The binder covers a patch of bacterial thioredoxin made of an exposed tryptophan beside the active-site cysteines, a short helix, and a loop bearing two arginines.

Target sequence: MQDAPVCGQCGQEVLPPAPFSLTDASFERFIAKSELPVVVDFWAEWCGPCKMMAPQFAQAAKLLQGRAVLTKVETDANPQVSVRNRIRSIPTLALYRGGQEVKRQSGVMPAQELVRWIGV

Starting minibinder, 74 residues: MTREEKRKKLKEIMKKEMKKAKEEYEKKGLYGEELYYELRKRFLRATTDAFEKLETDDDEIFDELPLIMLEIYR

In silico complex, binder last:
């Protein structure tokens, strides 16, 4: 087992619950297999409001631990997910249940509003 | 501006920006699938910026935006 840098394979186990990334390769499998609702934050580095959304999204992930899975997709790196899900502005939050998108919302939401919007 | 005026303005902005982007990428030698995805990334940024500038969240315009992309990409 090769030693990994700080960004190695298991850093997640010592961190509090936090949103994690989905990619062009992992998105569909994860959405299809999740038993919990999945929320996706579509974002990009050039997007100022996305940076405002990020801390609210992370806070909601803590509040909803065990009740929903909060994830994110970086749209420049994952254009296939972005195209297949018809993302036309960011940030966009999308909620999936049972492998299907049930609703979406563009723009920034405070964590408390996001928790209510998710509805779990 | 009215909702209809914002929608028309957004379409004009998007057509202009995407034609410019296509010409830019073609001069750099992009074509096919690579051109498509680069245009798609530029499209997302342009729509995001335009919604901010026009202060609109008009959901009906989202139905029209894919048609602009088809016209530009060919």

The binder's second helix runs across this patch, with Tyr37 and Arg40 against target Val83, Leu44 on the loop around target Ile87, and Arg45 and Thr48 against target Trp46. From its third helix, Phe62 meets target Arg88. All structures and outcomes here are computed, not measured. Each round makes replacements in the parent, the best design so far.

## Round 1

Problem: Does Y37H+F62H undermine the parent's predicted binding?

Solution: Yes, severely. Binder Tyr37 rests on target Pro79, Gln80 and Val83, and Phe62 on target Arg88. With smaller, more polar histidines at both sites, no reliable binding mode emerges, perhaps for lack of nonpolar surface.

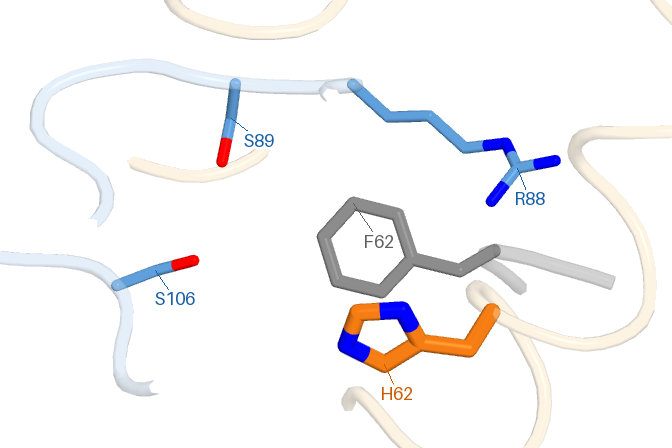
F62H is overlaid on the parent's pose near target Arg88 and Ser89, with the old side chain gray, the new orange and target residues blue. In every panel, a dashed line is a polar contact in that particular model; a bond that most other predictions lack is treated as absent in the text.

## Round 2

Problem: Is Y37D+L44K a predicted upgrade?

Solution: No, a steep downgrade, with no dependable placement. Binder Leu44 nestles against target Thr75 and the Ile87 to Ile90 stretch. Partly burying a charge there, or at binder position 37, is probably costly.

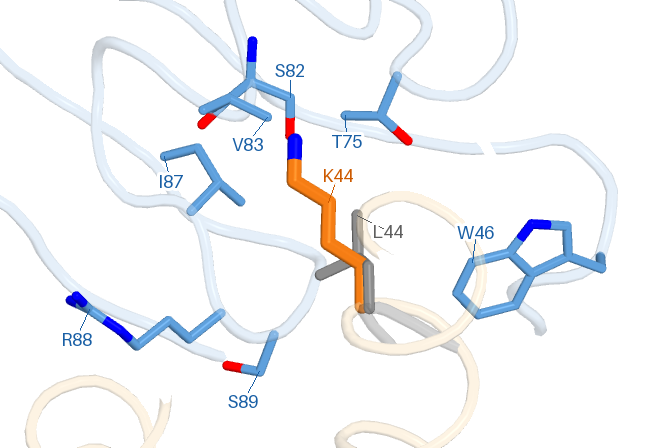
L44K is overlaid on the parent's pose near target Thr75 and Ile87.

## Round 3

Problem: If I introduce L44Y+E52K+L65D, does modelled binding go down?

Solution: Yes, it drops sharply, and the pose becomes uncertain. Tyrosine may be too bulky for binder Leu44's niche. Binder Glu52 only grazes target Pro49 and Leu65 has no lasting target contact, though aspartate could destabilize the third helix.

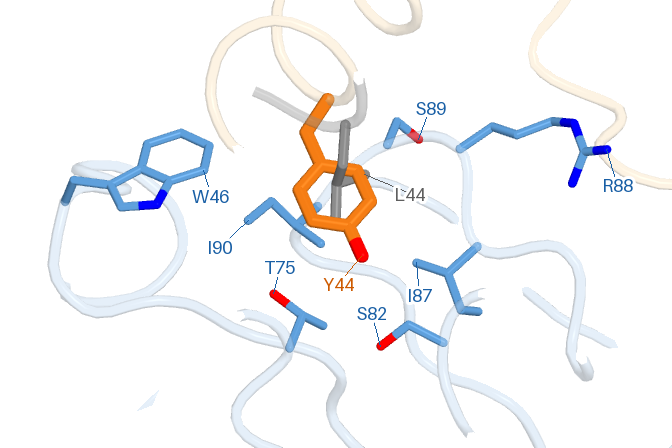
L44Y is shown among target Trp46, Thr75 and Ile87.

## Round 4

Problem: Would you say T48H+D59M+P66E pushes predicted affinity up or down?

Solution: Up, by a lot, and this becomes the parent. Binder His48 keeps threonine's contact with target Trp46 but gives up its packing and hydrogen bond with Ile90. The pose shifts: binder Met59 and Asp63 engage target Arg88, the latter through a salt bridge, and binder Leu44 trades target Ser89 for Trp46. Binder Glu66 finds no steady partner, but removing proline may stabilize its helix. No replacement can be credited alone.

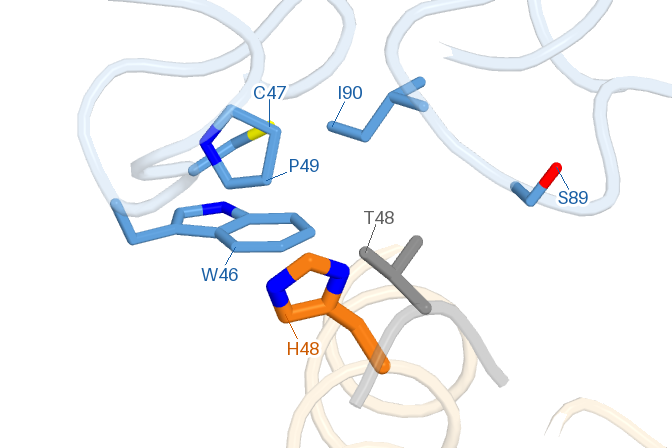
T48H is shown beside target Trp46, Pro49 and Ile90.

## Round 5

Problem: Is Y36I+Y37G+K41S predicted to be affinity-enhancing, affinity-reducing or neutral?

Solution: Strongly affinity-reducing. Binder Gly37 only skims the target helix that tyrosine covers, while Ser41 swaps lysine's packing on target Asp76 and Pro79 for a hydrogen bond to Asp76. Binder position 36 still grazes target Val83. The lost packing seems to outweigh new hydrogen bonds from binder Glu33 and Arg40.

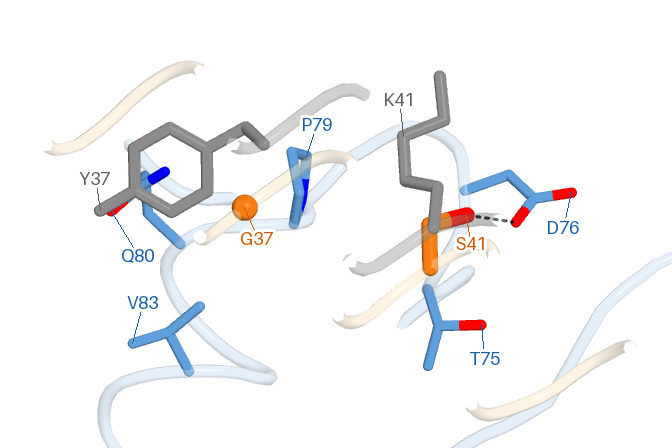
Y37G+K41S is shown facing target Asp76, Pro79 and Val83.

## Round 6

Problem: What does Y37M+R45M+D63R do to computed binding strength?

Solution: It decreases greatly, leaving no credible pose. Binder Tyr37 and Arg45 both supply packing in the parent, and D63R turns the salt-bridge partner of target Arg88 into a like charge that probably repels it.

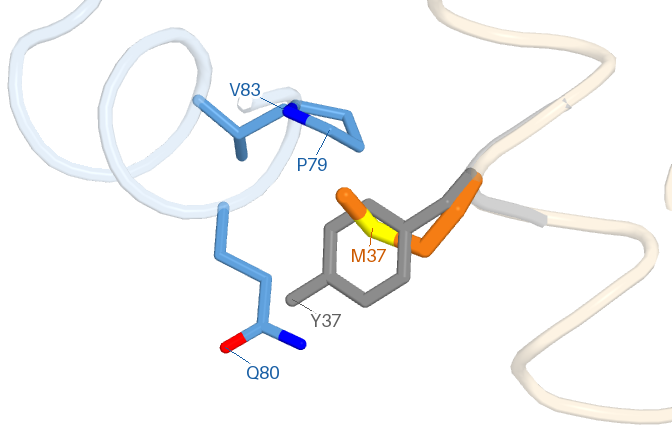
Y37M is overlaid on the parent's pose near target Pro79, Gln80 and Val83.

## Round 7

Problem: Is L44M+F62Y+D63F expected to undermine what the parent does well?

Solution: Yes, badly, and the binder finds no clear seat. All three original side chains touch target Arg88, and phenylalanine cannot supply the charge of binder Asp63.

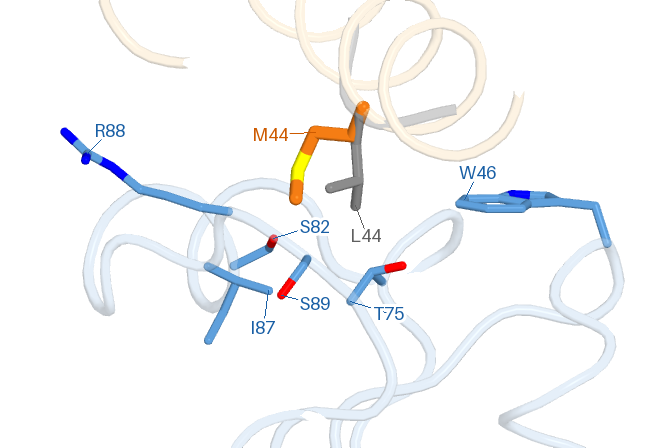
L44M is overlaid on the parent's pose near target Trp46, Thr75 and Arg88.

## Round 8

Problem: Is Y37L+E66D an upgrade in the predictions?

Solution: Yes, an upgrade, and both replacements carry forward. Binder Leu37 covers target Pro79, Gln80 and Val83 as tyrosine does, suggesting that a ring is unnecessary. Binder Asp66 gains a salt bridge to target Arg88, as Met59 loses its contact there. Binder Leu44 adds packing on target Ile87 and Ser89, and His48 on target Pro49.

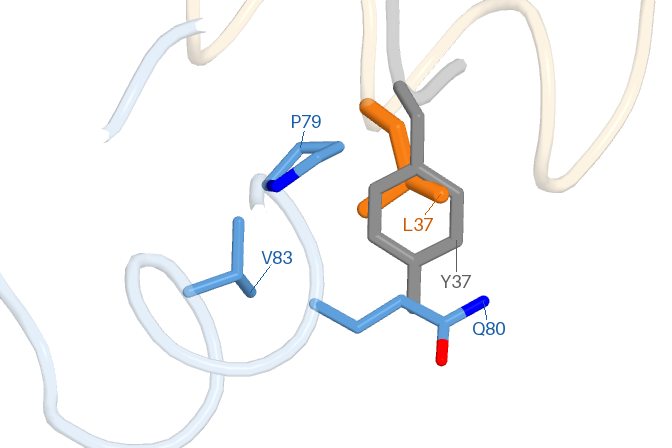
Y37L is shown against target Pro79, Gln80 and Val83.

## Round 9

Problem: If I introduce L37Q+R45M+D63Q, does predicted binding fall?

Solution: Yes, steeply, with no trustworthy pose. Likely costs include a polar amide facing target Val83 and a missing charge opposite target Arg88. Binder Arg45, which lies on target Trp46, is also gone.

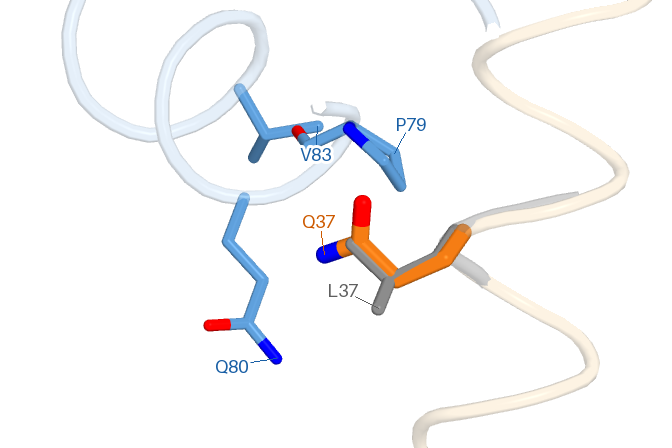
L37Q is overlaid on the parent's pose near target Pro79 and Val83.

## Round 10

Problem: Which way do you think L37R+L44F+D63E moves modelled affinity?

Solution: Far down, and the placement is unresolved. Glutamate preserves the charge at binder position 63, so suspicion falls more on exchanging two well-packed leucines for a charged chain and a bulky ring.

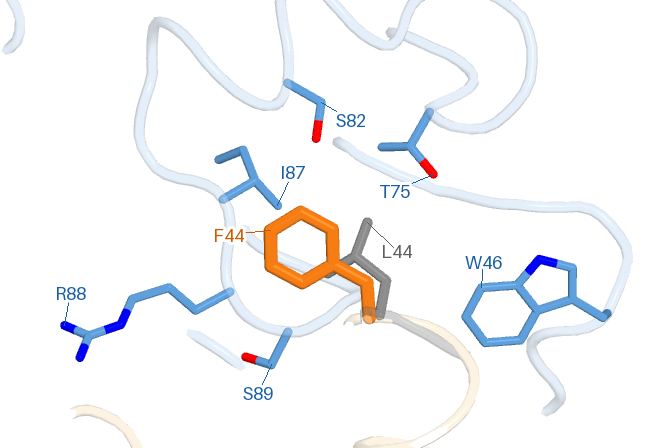
L44F is overlaid on the parent's pose near target Trp46 and Ile87.

## Round 11

Problem: How would you classify the predicted effect of Y36H+M59H?

Solution: Affinity-reducing. Before and after, binder position 36 brushes target Val83, and position 59 brushes target Ser89 and Ser106. Binder Phe43 even gains contact with target Arg88, so the contacts do not explain the decline.

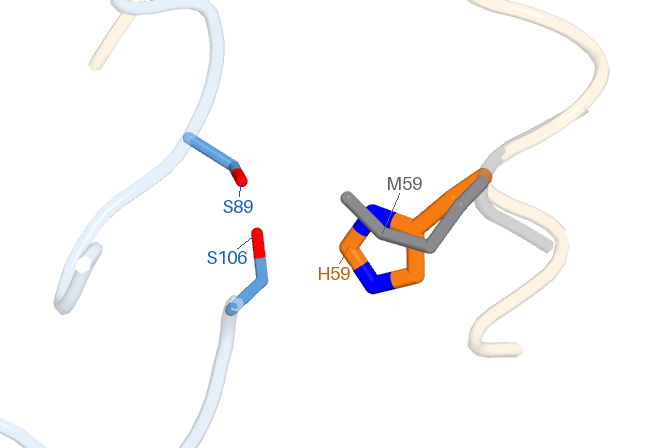
M59H is shown near target Ser89 and Ser106.

## Round 12

Problem: What is the impact of Y36L+K41N+L44Y on expected binding strength?

Solution: It falls heavily, without a convincing pose. Binder Lys41 lies along target Asp76 and Pro79 and hydrogen-bonds to the Asp76 backbone, which asparagine may not reach. Tyrosine may again crowd binder position 44, while position 36 has little contact to lose.

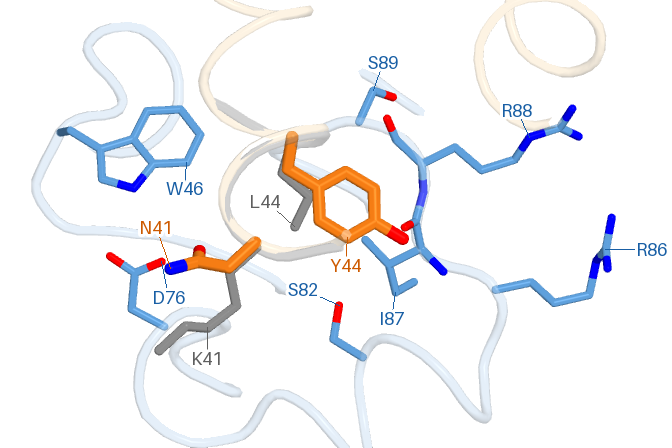
K41N+L44Y is overlaid on the parent's pose near target Trp46, Asp76 and Ile87.

## Round 13

Problem: Does Y36R+F62Y undermine the parent's modelled grip?

Solution: Yes, greatly. Binder Tyr62 still lies against target Arg88 and Ser89 but lacks the parent's backbone hydrogen bond to Arg88. Binder Arg36, like tyrosine, only grazes target Val83. These small differences hardly account for so large a loss.

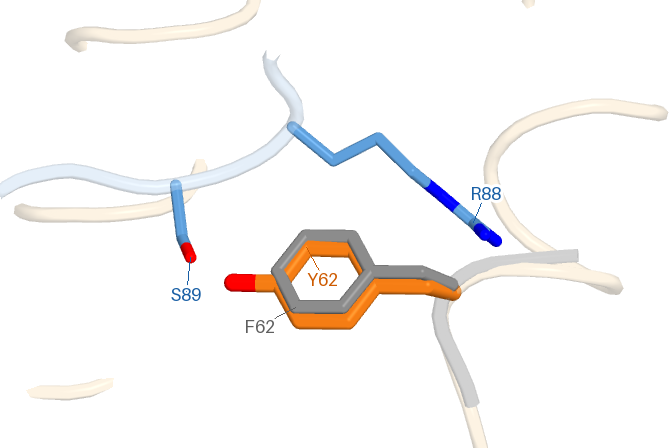
F62Y is shown beside target Arg88 and Ser89.

## Round 14

Problem: Is L37T+K41Y a computed upgrade?

Solution: No, a major downgrade, with no settled pose. Threonine offers the target helix less nonpolar surface than leucine, and tyrosine probably cannot mimic binder Lys41 at target Asp76.

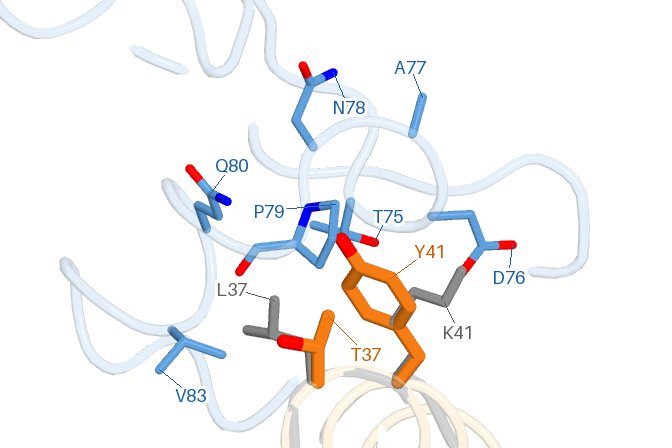
L37T+K41Y is overlaid on the parent's pose near target Asp76, Pro79 and Val83.

## Round 15

Problem: If I try Y36W+R45I+D63S, is binding expected to go down?

Solution: Yes, it plunges, and no firm placement remains. Serine cannot keep the salt bridge to target Arg88, and isoleucine may fall short of target Trp46. Tryptophan adds bulk where the binder makes only glancing contact.

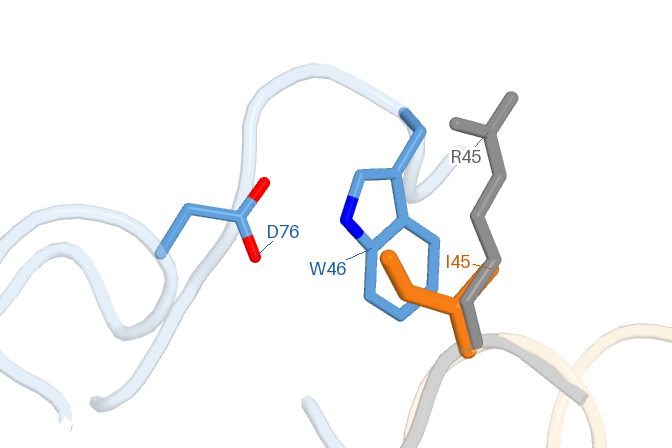
R45I is overlaid on the parent's pose near target Trp46 and Asp76.

## Round 16

Problem: In your view, does Y36F+L37A+R40Y raise or lower predicted affinity?

Solution: It lowers it substantially. Binder Phe36 settles on target Val83, and Tyr40 adds contacts with target Ser82 and Ile87, including a hydrogen bond. However, binder Ala37 keeps only target Pro79, and losing Gln80 and Val83 may outweigh those gains.

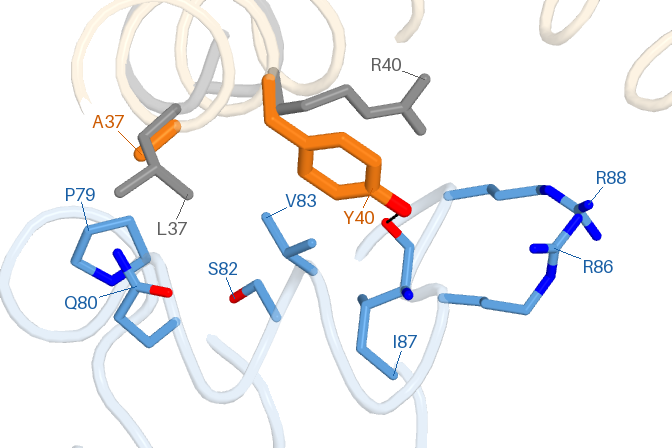
L37A+R40Y is shown with target Pro79, Ser82, Val83 and Ile87.

## Round 17

Problem: Does R40H+D66E count as enhancing, reducing or neutral for computed affinity?

Solution: Enhancing, and it becomes the parent. Binder His40 keeps arginine's contact with target Val83, adds Ser82, and hydrogen-bonds to the Ile87 backbone. The longer binder Glu66 now pairs with target Arg86 as well as Arg88, although it has no steady partner in round 4, so context seems to matter. Binder Tyr36 and Phe43 also gain packing, while Leu44 leaves target Ser89. Either replacement could drive the gain.

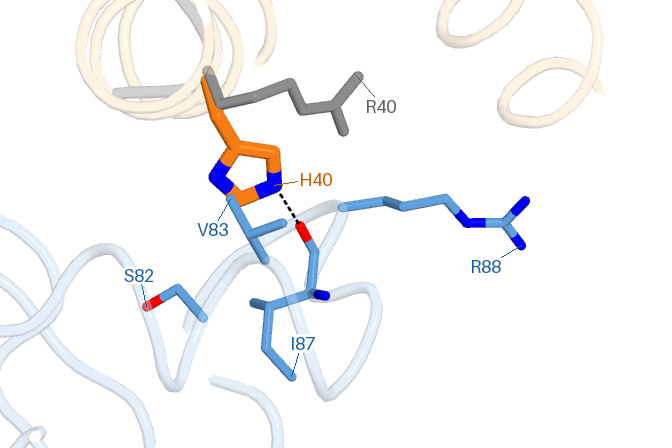
R40H is shown beside target Ser82, Val83 and Ile87.

## Round 18

Problem: How does T47V+F62L+I72T affect predicted binding strength?

Solution: It increases, and all three replacements stay. Binder Leu62 keeps target Arg88 but releases Ser89. Binder position 47 still only brushes Arg88, and position 72 still has no lasting target contact. Binder Met59 now rests on target Ser106, but the contacts offer no clear cause.

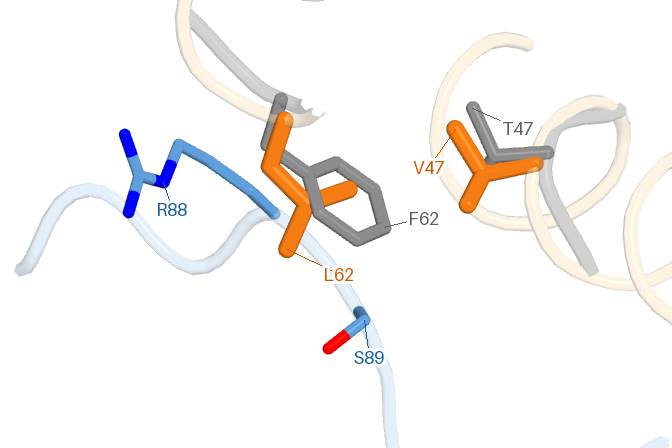
T47V+F62L is shown near target Arg88 and Ser89.

## What the target favors

The round 18 design is the best overall and is predicted to be far better than the start. It carries Y37L+R40H+T47V+T48H+D59M+F62L+P66E+I72T.

Final sequence: MTREEKRKKLKEIMKKEMKKAKEEYEKKGLYGEELYLELHKRFLRAVHDAFEKLETDDMEILDELELIMLETYR

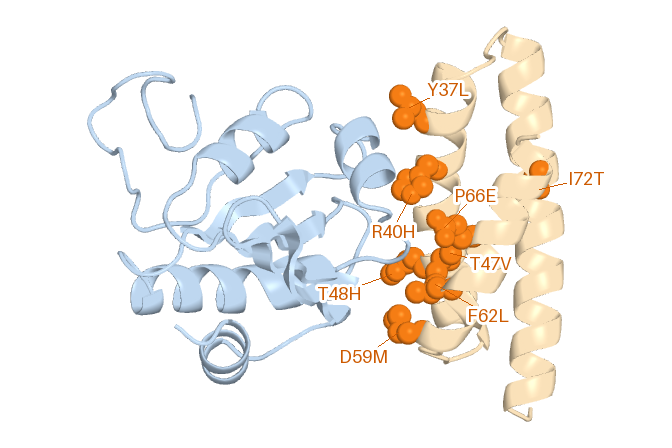
The final complex shows the target in pale blue, the binder in pale orange, and side chains changed from the start as orange spheres.

On the binder's second helix, the predictions favor leucine at 37 against target Pro79, Gln80 and Val83, and leucine at 44 among target Trp46, Thr75 and Ile87. Binder His40 and Lys41 combine packing with hydrogen bonds to the target backbone, while Arg45 and His48 cover target Trp46. On the third helix, they favor a nonpolar residue at 62 against target Arg88, and acids at 63 and 66 facing target Arg86 and Arg88.

Because the replacements come in groups, lessons about single positions remain inferences. With that caution, the predictions favor avoiding small or strongly polar side chains at binder position 37, charge or aromatic bulk at 44, replacement of Lys41 or Arg45, and loss of the negative charge at 63.